# Shaping a minibinder for a tetratricopeptide repeat protein

The target is a tetratricopeptide repeat group 5 domain-containing protein from Bacilli, or possibly one domain of it.

Target sequence: MLGHEKEAVPYYEQAISSDALSTEDLRGAYLGLGSTYRCIGEYEKSIALLTKAISLFPEDHSLKVFLAFAKYNGKDFEGAIQLLLDSLVETSSSQHIQKYSRAIRIYRDRLDQVW

The site is mostly helical and mixes aromatic, aliphatic and charged side chains. Facing it is a 69-residue minibinder.

Starting binder: MTLEELEKYLEKYEEAAKNGDTKELYKFIAKLYNFLFENSNMPPKTRERAEKYLEEGKAAEKKLKKKEQ

Computed backbone of the complex, before any changes:
Amino acid sequence: MLGHEKEAVPYYEQAISSDALSTEDLRGAYLGLGSTYRCIGEYEKSIALLTKAISLFPEDHSLKVFLAFAKYNGKDFEGAIQLLLDSLVETSSSQHIQKYSRAIRIYRDRLDQVW
Amino acid sequence: MTLEELEKYLEKYEEAAKNGDTKELYKFIAKLYNFLFENSNMPPKTRERAEKYLEEGKAAEKKLKKKEQ
């Protein structure tokens, strides 16, 4: 719930620092704390935490989605789009998307280029 | 995860609070926050129960901090 999210911060932080969370609980805590930081306007902390989380849990594309939200809030619009495109190409079962996956990867790195 | 699955850990959590095991207490509180975050469409009674457990855990944590003075 957004109304009291700031209260969750120290509890998430203490749980993560304990180094005693199971793998799945740790993944959930990174996602939850990352979203909490964003909701209370701590965009830099959200970006830093979720960037680390992606390296720890590269198969969890939900982390990339929440990092893209945080990057948007932090005005890194290019980075936000790049994360979403990476996740789309990697996870989509659509033959129409996969047909263009090479083109998507090329344009991903050239979002501002005029052709 | 369901609230029923979370409730399987209540005895361990209550023991952690009783024994001053702050590590286990913070783990359970984080699981409750995760549960509430991940289940935005949960039935109101389920949310109320989870919030009650969360309030109890936070109260136990405050009590432990007072005794550590």

Whether a mutation helps or harms binding is a computed prediction, as is every structure, and no measurement confirms either. Residues belong to the binder unless marked as the target's. Each design modifies the baseline, the best design so far.

## Design 1

Problem: E38, in helix 2, forms a salt bridge with target R27. What does the charge reversal E38->K do?

Solution: It ranks about the same, so the baseline stays. K38 pairs with target E24 instead, and one bridge probably compensates for the other.

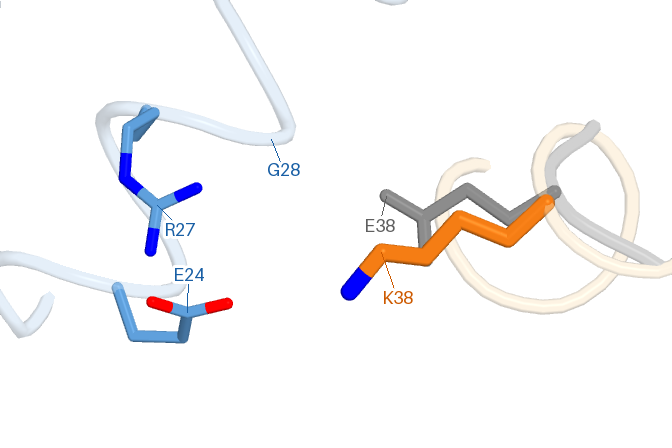
E38->K near target E24, R27 and G28, with the old side chain gray, the new one orange and target residues blue. Dashes in these pictures mark polar contacts in a single prediction; the text goes by what most predictions agree on, which may be fewer bonds.

## Design 2

Problem: In helix 2, K31 pairs with target D25, N34 hydrogen-bonds to target Y12, and F37 rests against target L31, G32, S35 and F66. R47, in helix 3, grazes target M1. How does K31->N/N34->W/F37->N/R47->I fare?

Solution: It comes out far behind in the prediction. The model finds no reliable placement, so the new contacts are unknown. Losing the F37 ring and crowding position 34 are plausible causes.

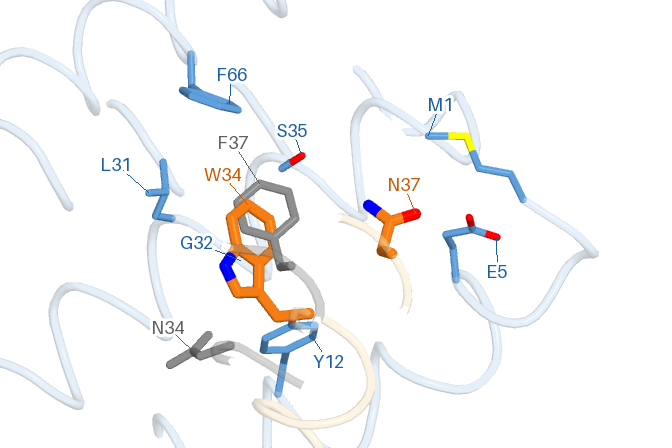
N34->W/F37->N with target Y12, L31, G32, S35 and F66.

## Design 3

Problem: A30, in helix 2, lightly touches target Y12 and A15, while E38 pairs with target R27. What follows from A30->G/E38->Q?

Solution: The pair is predicted to impair binding. Q38 only brushes target G28. N34 trades its hydrogen bond to target Y12 for one to the target A29 backbone, and K27 loses its bond to target A20. Flexible glycine may loosen the helix.

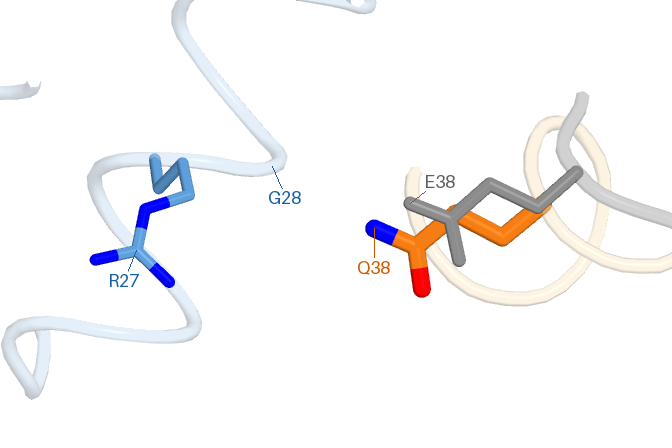
E38->Q beside target R27 and G28.

## Design 4

Problem: Y26, in helix 2, lies against target Y11, Q14 and A15, while N34 meets target Y12 and G28. Where does Y26->H/N34->Y rank?

Solution: It ranks worse. H26 hydrogen-bonds to target Q14 but loses target A15, and Y34 bonds to target Y12 through its own backbone. Tyrosine may be too bulky over target G28, though either mutation could be responsible.

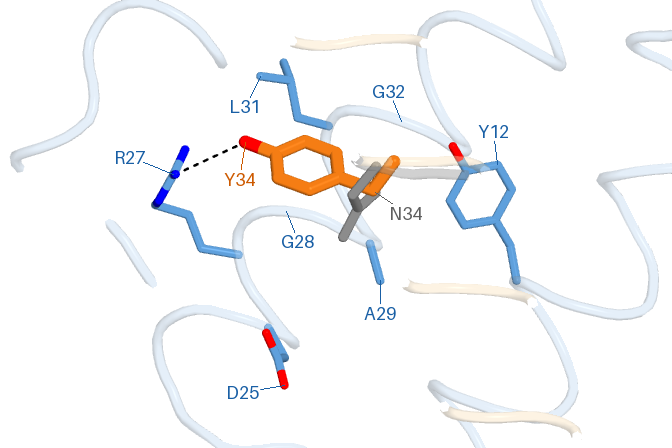
N34->Y among target Y12, D25, G28 and G32.

## Design 5

Problem: A30 grazes target Y12 and A15, and K31 forms a salt bridge with target D25. What about A30->G/K31->R?

Solution: This design is less likely to bind, by the model. R31 keeps the bridge, so the contacts offer no explanation. Glycine's poor helix propensity is again a suspect.

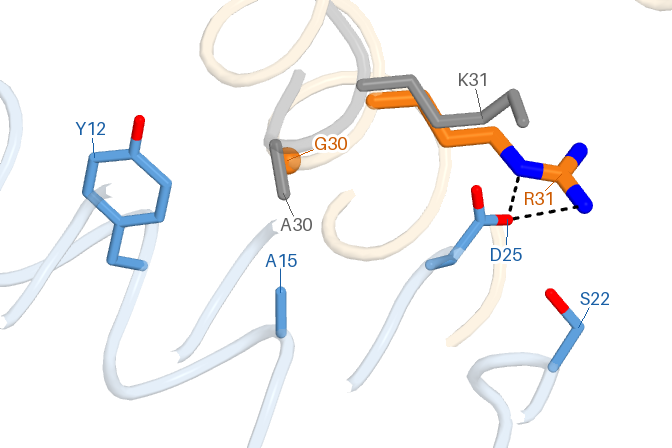
A30->G/K31->R with target Y12, A15, S22 and D25.

## Design 6

Problem: Y9, in helix 1, has no lasting contact with the target. Does Y9->I matter?

Solution: The prediction is about level, and the starting baseline stands. I9 also makes no stable contact. Gains around target Y12 and G28 may offset losses at target Y11 and A15.

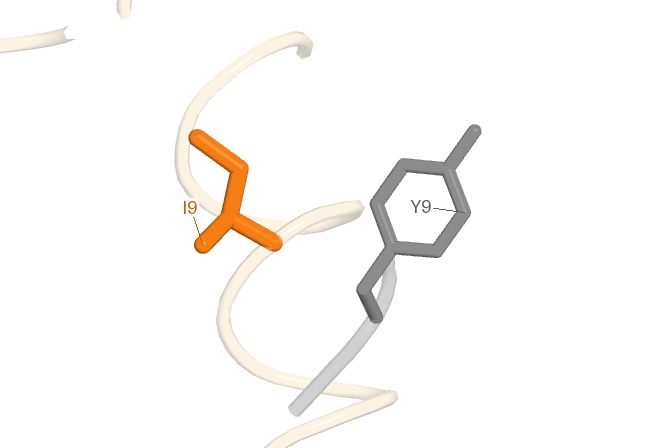
Y9->I with the old binder laid onto the new pose and no target residue near enough to draw.

## Design 7

Problem: Y26 covers target Y11, Q14 and A15, and the N34 side chain hydrogen-bonds to target Y12. What does Y26->T/N34->A do?

Solution: It comes out ahead in the prediction and becomes the baseline. T26 still touches target Y11 and Q14. Target Y12 now bonds to the A34 backbone and packs against A30. Smaller side chains may let helix 2 settle closer, though this design cannot divide the credit.

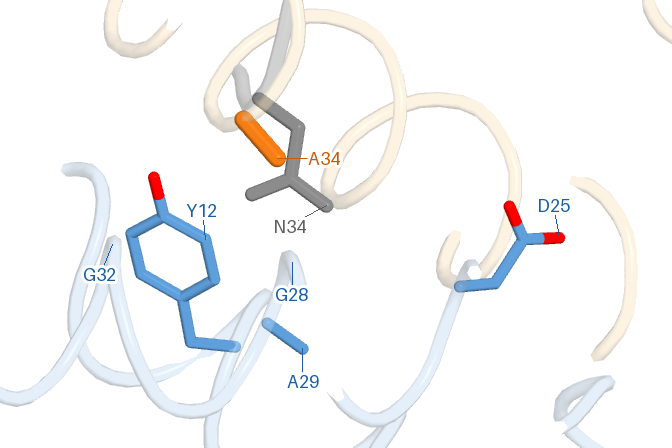
N34->A facing target Y12, G28, A29 and G32.

## Design 8

Problem: In helix 2, K27 contacts target A15, A20 and L21; A30, target Y11 and Y12; and Y33, target A8 and Y12. E61, in helix 3, hydrogen-bonds to target Y11. How does K27->P/A30->I/Y33->F/E61->D compare?

Solution: It is far inferior by the score, and the binder shifts. P27 keeps only target L21, I30 adds target A15, F33 slides toward target H4 and E7, and D61 scarcely reaches target Y11. Proline probably distorts the helix, and isoleucine may wedge it outward.

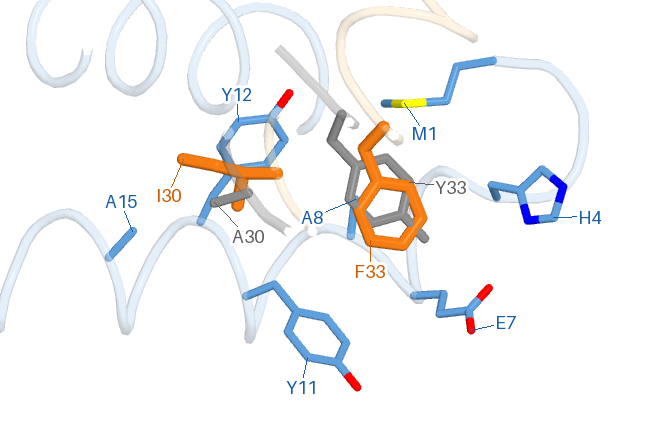
A30->I/Y33->F with target H4, E7, A8, Y11, Y12 and A15.

## Design 9

Problem: Y33 sits on target A8 and Y12. E38 pairs with target R27 and touches target L31, close to the like-charged target E24. What happens with Y33->F/E38->K?

Solution: The design ranks worse. F33 adds target Y11, but K38 finds no stable partner. Unlike in design 1, the lost salt bridge goes unreplaced, which may explain the cost.

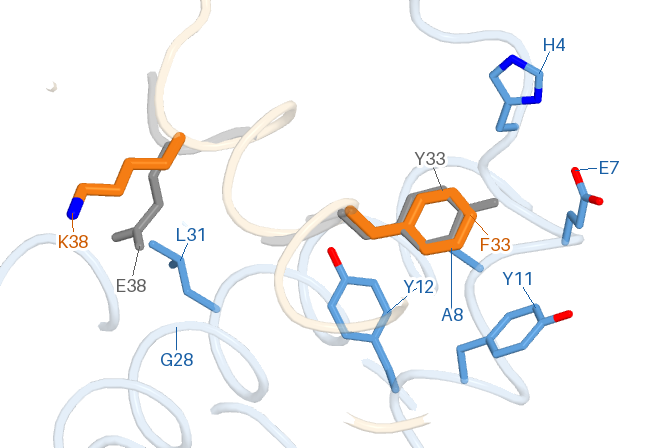
Y33->F/E38->K near target A8, Y11, Y12 and L31.

## Design 10

Problem: From helix 3, K58 pairs with target E7, and E61 hydrogen-bonds to target Y11. What is the effect of K58->Q/E61->N?

Solution: These mutations are predicted to impair binding. Q58 still leans on target Y11, while N61 hardly meets it. Losing both polar links is the likely reason.

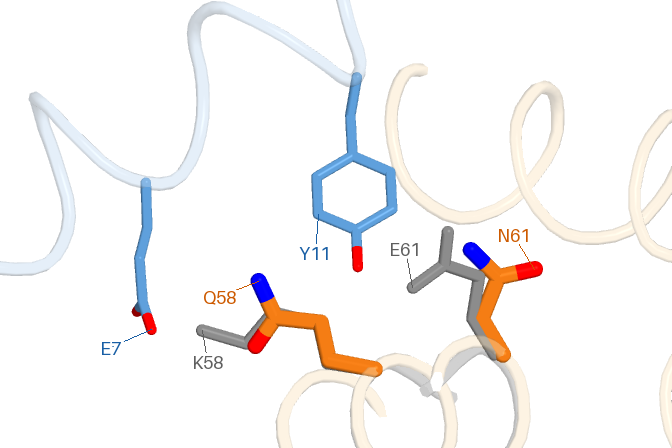
K58->Q/E61->N opposite target E7 and Y11.

## Design 11

Problem: K12, in helix 1, has no regular target partner. K31 pairs with target D25, Y33 touches target A8 and Y12, and K58 pairs with target E7. Where does K12->R/K31->I/Y33->F/K58->M land?

Solution: It is superior by the score, and all four mutations enter the baseline. I31 packs against target L21 and D25, F33 adds target H4, M58 lies on target Y11, and R12 remains unengaged. Y9 now hydrogen-bonds to target D25, and K62 pairs with target E7. The binder seems to gain nonpolar packing while both acids find new partners, but no single mutation can be credited.

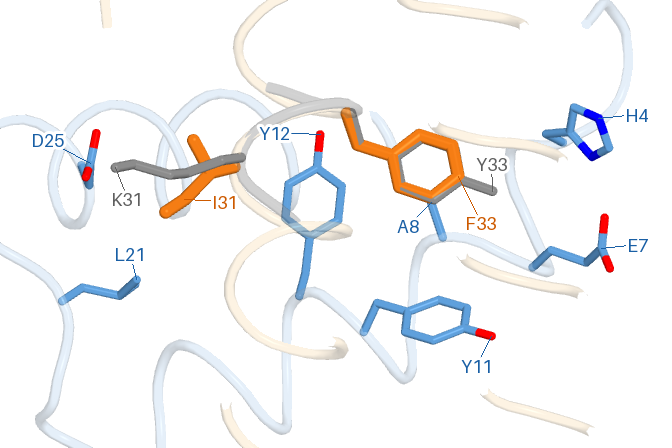
K31->I/Y33->F with target H4, A8, Y12, L21 and D25.

## Design 12

Problem: M1, at the binder's tip, makes no consistent target contact, while Y9 touches and hydrogen-bonds to target D25. What does M1->L/Y9->K bring?

Solution: It comes out behind in the prediction. L1 stays unengaged, and K9 forms a salt bridge with target D25. A flexible lysine may be a poor substitute for tyrosine's ring and hydroxyl.

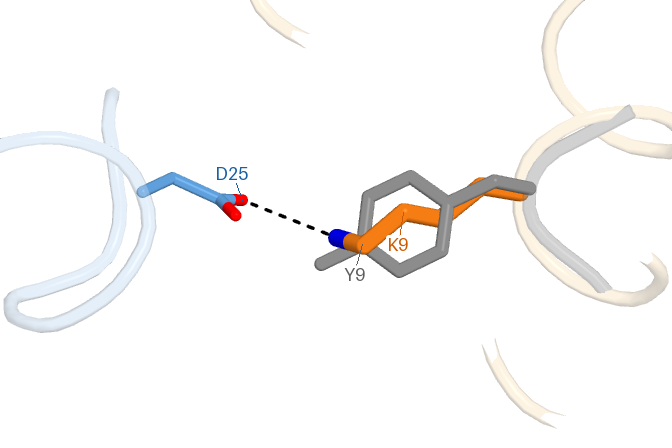
Y9->K beside target D25.

## Design 13

Problem: K27 lies along target A20 and L21, in a loop, and I31 meets target L21 and D25. How does K27->Y/I31->F fare?

Solution: It is far less likely to bind, by the model. Y27 contacts target A15 and A20 and hydrogen-bonds to target S18, while F31 only skims target D25. Neither holds target L21, suggesting that the two rings fit this corner poorly.

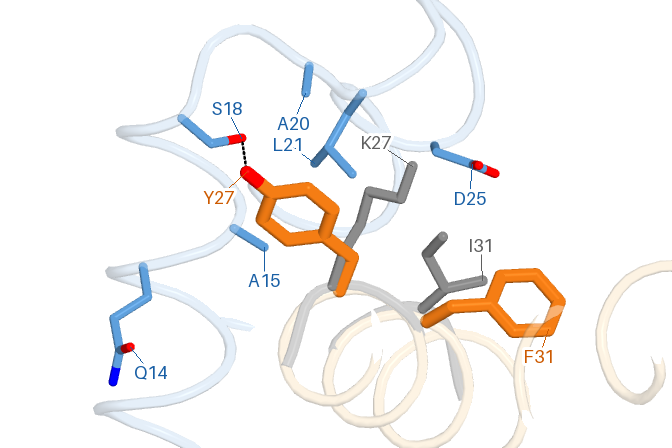
K27->Y/I31->F around target A15, S18, A20, L21 and D25.

## Design 14

Problem: A30 contacts target Y11 and Y12, and F33 contacts target H4, A8 and Y12. In helix 3, E51 and E55 graze target M1 and H4, respectively. What about A30->G/F33->L/E51->R/E55->A?

Solution: This ranks far worse. G30 makes only glancing contacts, L33 loses target H4, and neither R51 nor A55 engages. The hydrogen bonds from Y9 and A34 also disappear. Thinner packing at the center of the interface is a likely cause.

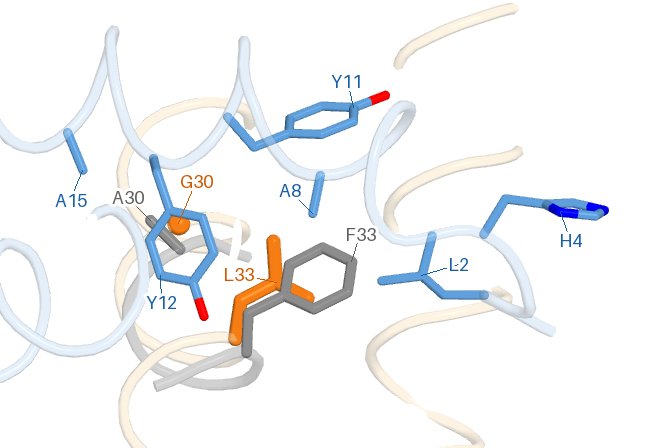
A30->G/F33->L with target H4, A8, Y11 and Y12.

## Design 15

Problem: T26 touches target Y11 and Q14. What happens when T26->Y restores the starting residue?

Solution: The mutation is predicted to impair binding greatly. Y26 touches the same two residues, so the contacts do not explain it. This single change shows a preference for threonine in this baseline, perhaps because a ring hinders close seating.

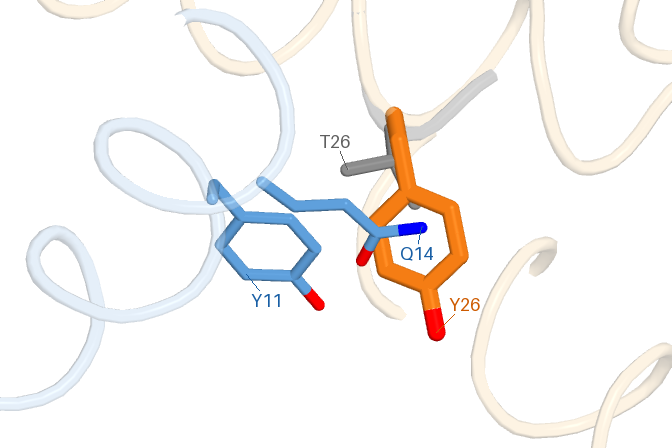
T26->Y against target Y11 and Q14.

## Design 16

Problem: Y13, in helix 1, has no persistent target contact. What does Y13->M do?

Solution: It ranks better and becomes the baseline. M13 has no target partner either, but the binder's M1 backbone now hydrogen-bonds to target D25, and M58 reaches target E7. The effect is presumably indirect, perhaps through the packing of helix 1.

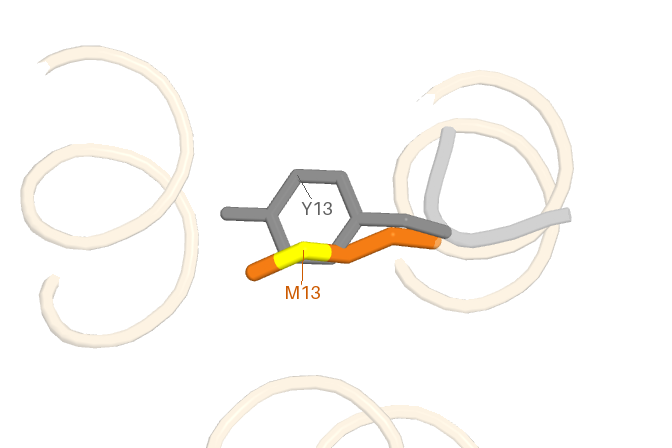
Y13->M, with no target residue close enough to draw.

## What the target wants

Design 16 is the best overall and ranks far better than the start. It carries K12->R/Y13->M/Y26->T/K31->I/Y33->F/N34->A/K58->M, and its interface is predicted with confidence.

Final binder: MTLEELEKYLERMEEAAKNGDTKELTKFIAILFAFLFENSNMPPKTRERAEKYLEEGMAAEKKLKKKEQ

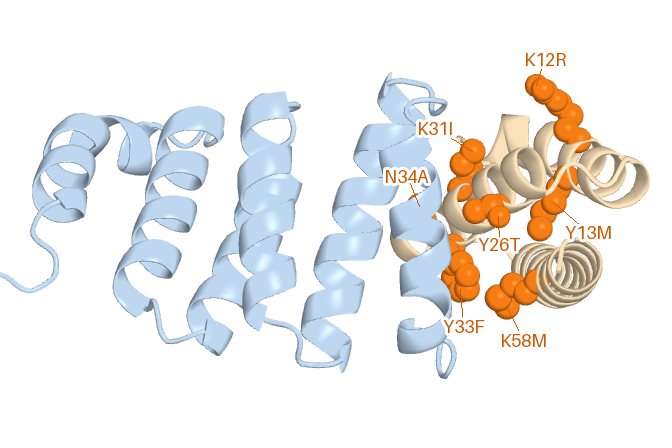
The final complex, with the target pale blue, the binder pale orange and mutated side chains as orange spheres.

The predictions favor a compact face on helix 2: threonine at 26 against target Y11 and Q14, and alanines at 30 and 34 beside target Y12. Larger side chains flank it, with K27 and I31 on target L21, F33 on target A8 and Y12, and F37 on target L31, S35 and F66. Methionine is favored over tyrosine at 13, despite lacking direct contact.

Around the rim, the favored design pairs Y9 with target D25, E38 with target R27, E61 with target Y11, and K62 with target E7, while M58 packs against the last two.

The predictions disfavor tyrosine at 26. Less certainly, since these mutations come in groups, they argue against glycine at 30, proline at 27, rings at 27, 31 or 34, removing the ring at 33 or 37, and shortening E61.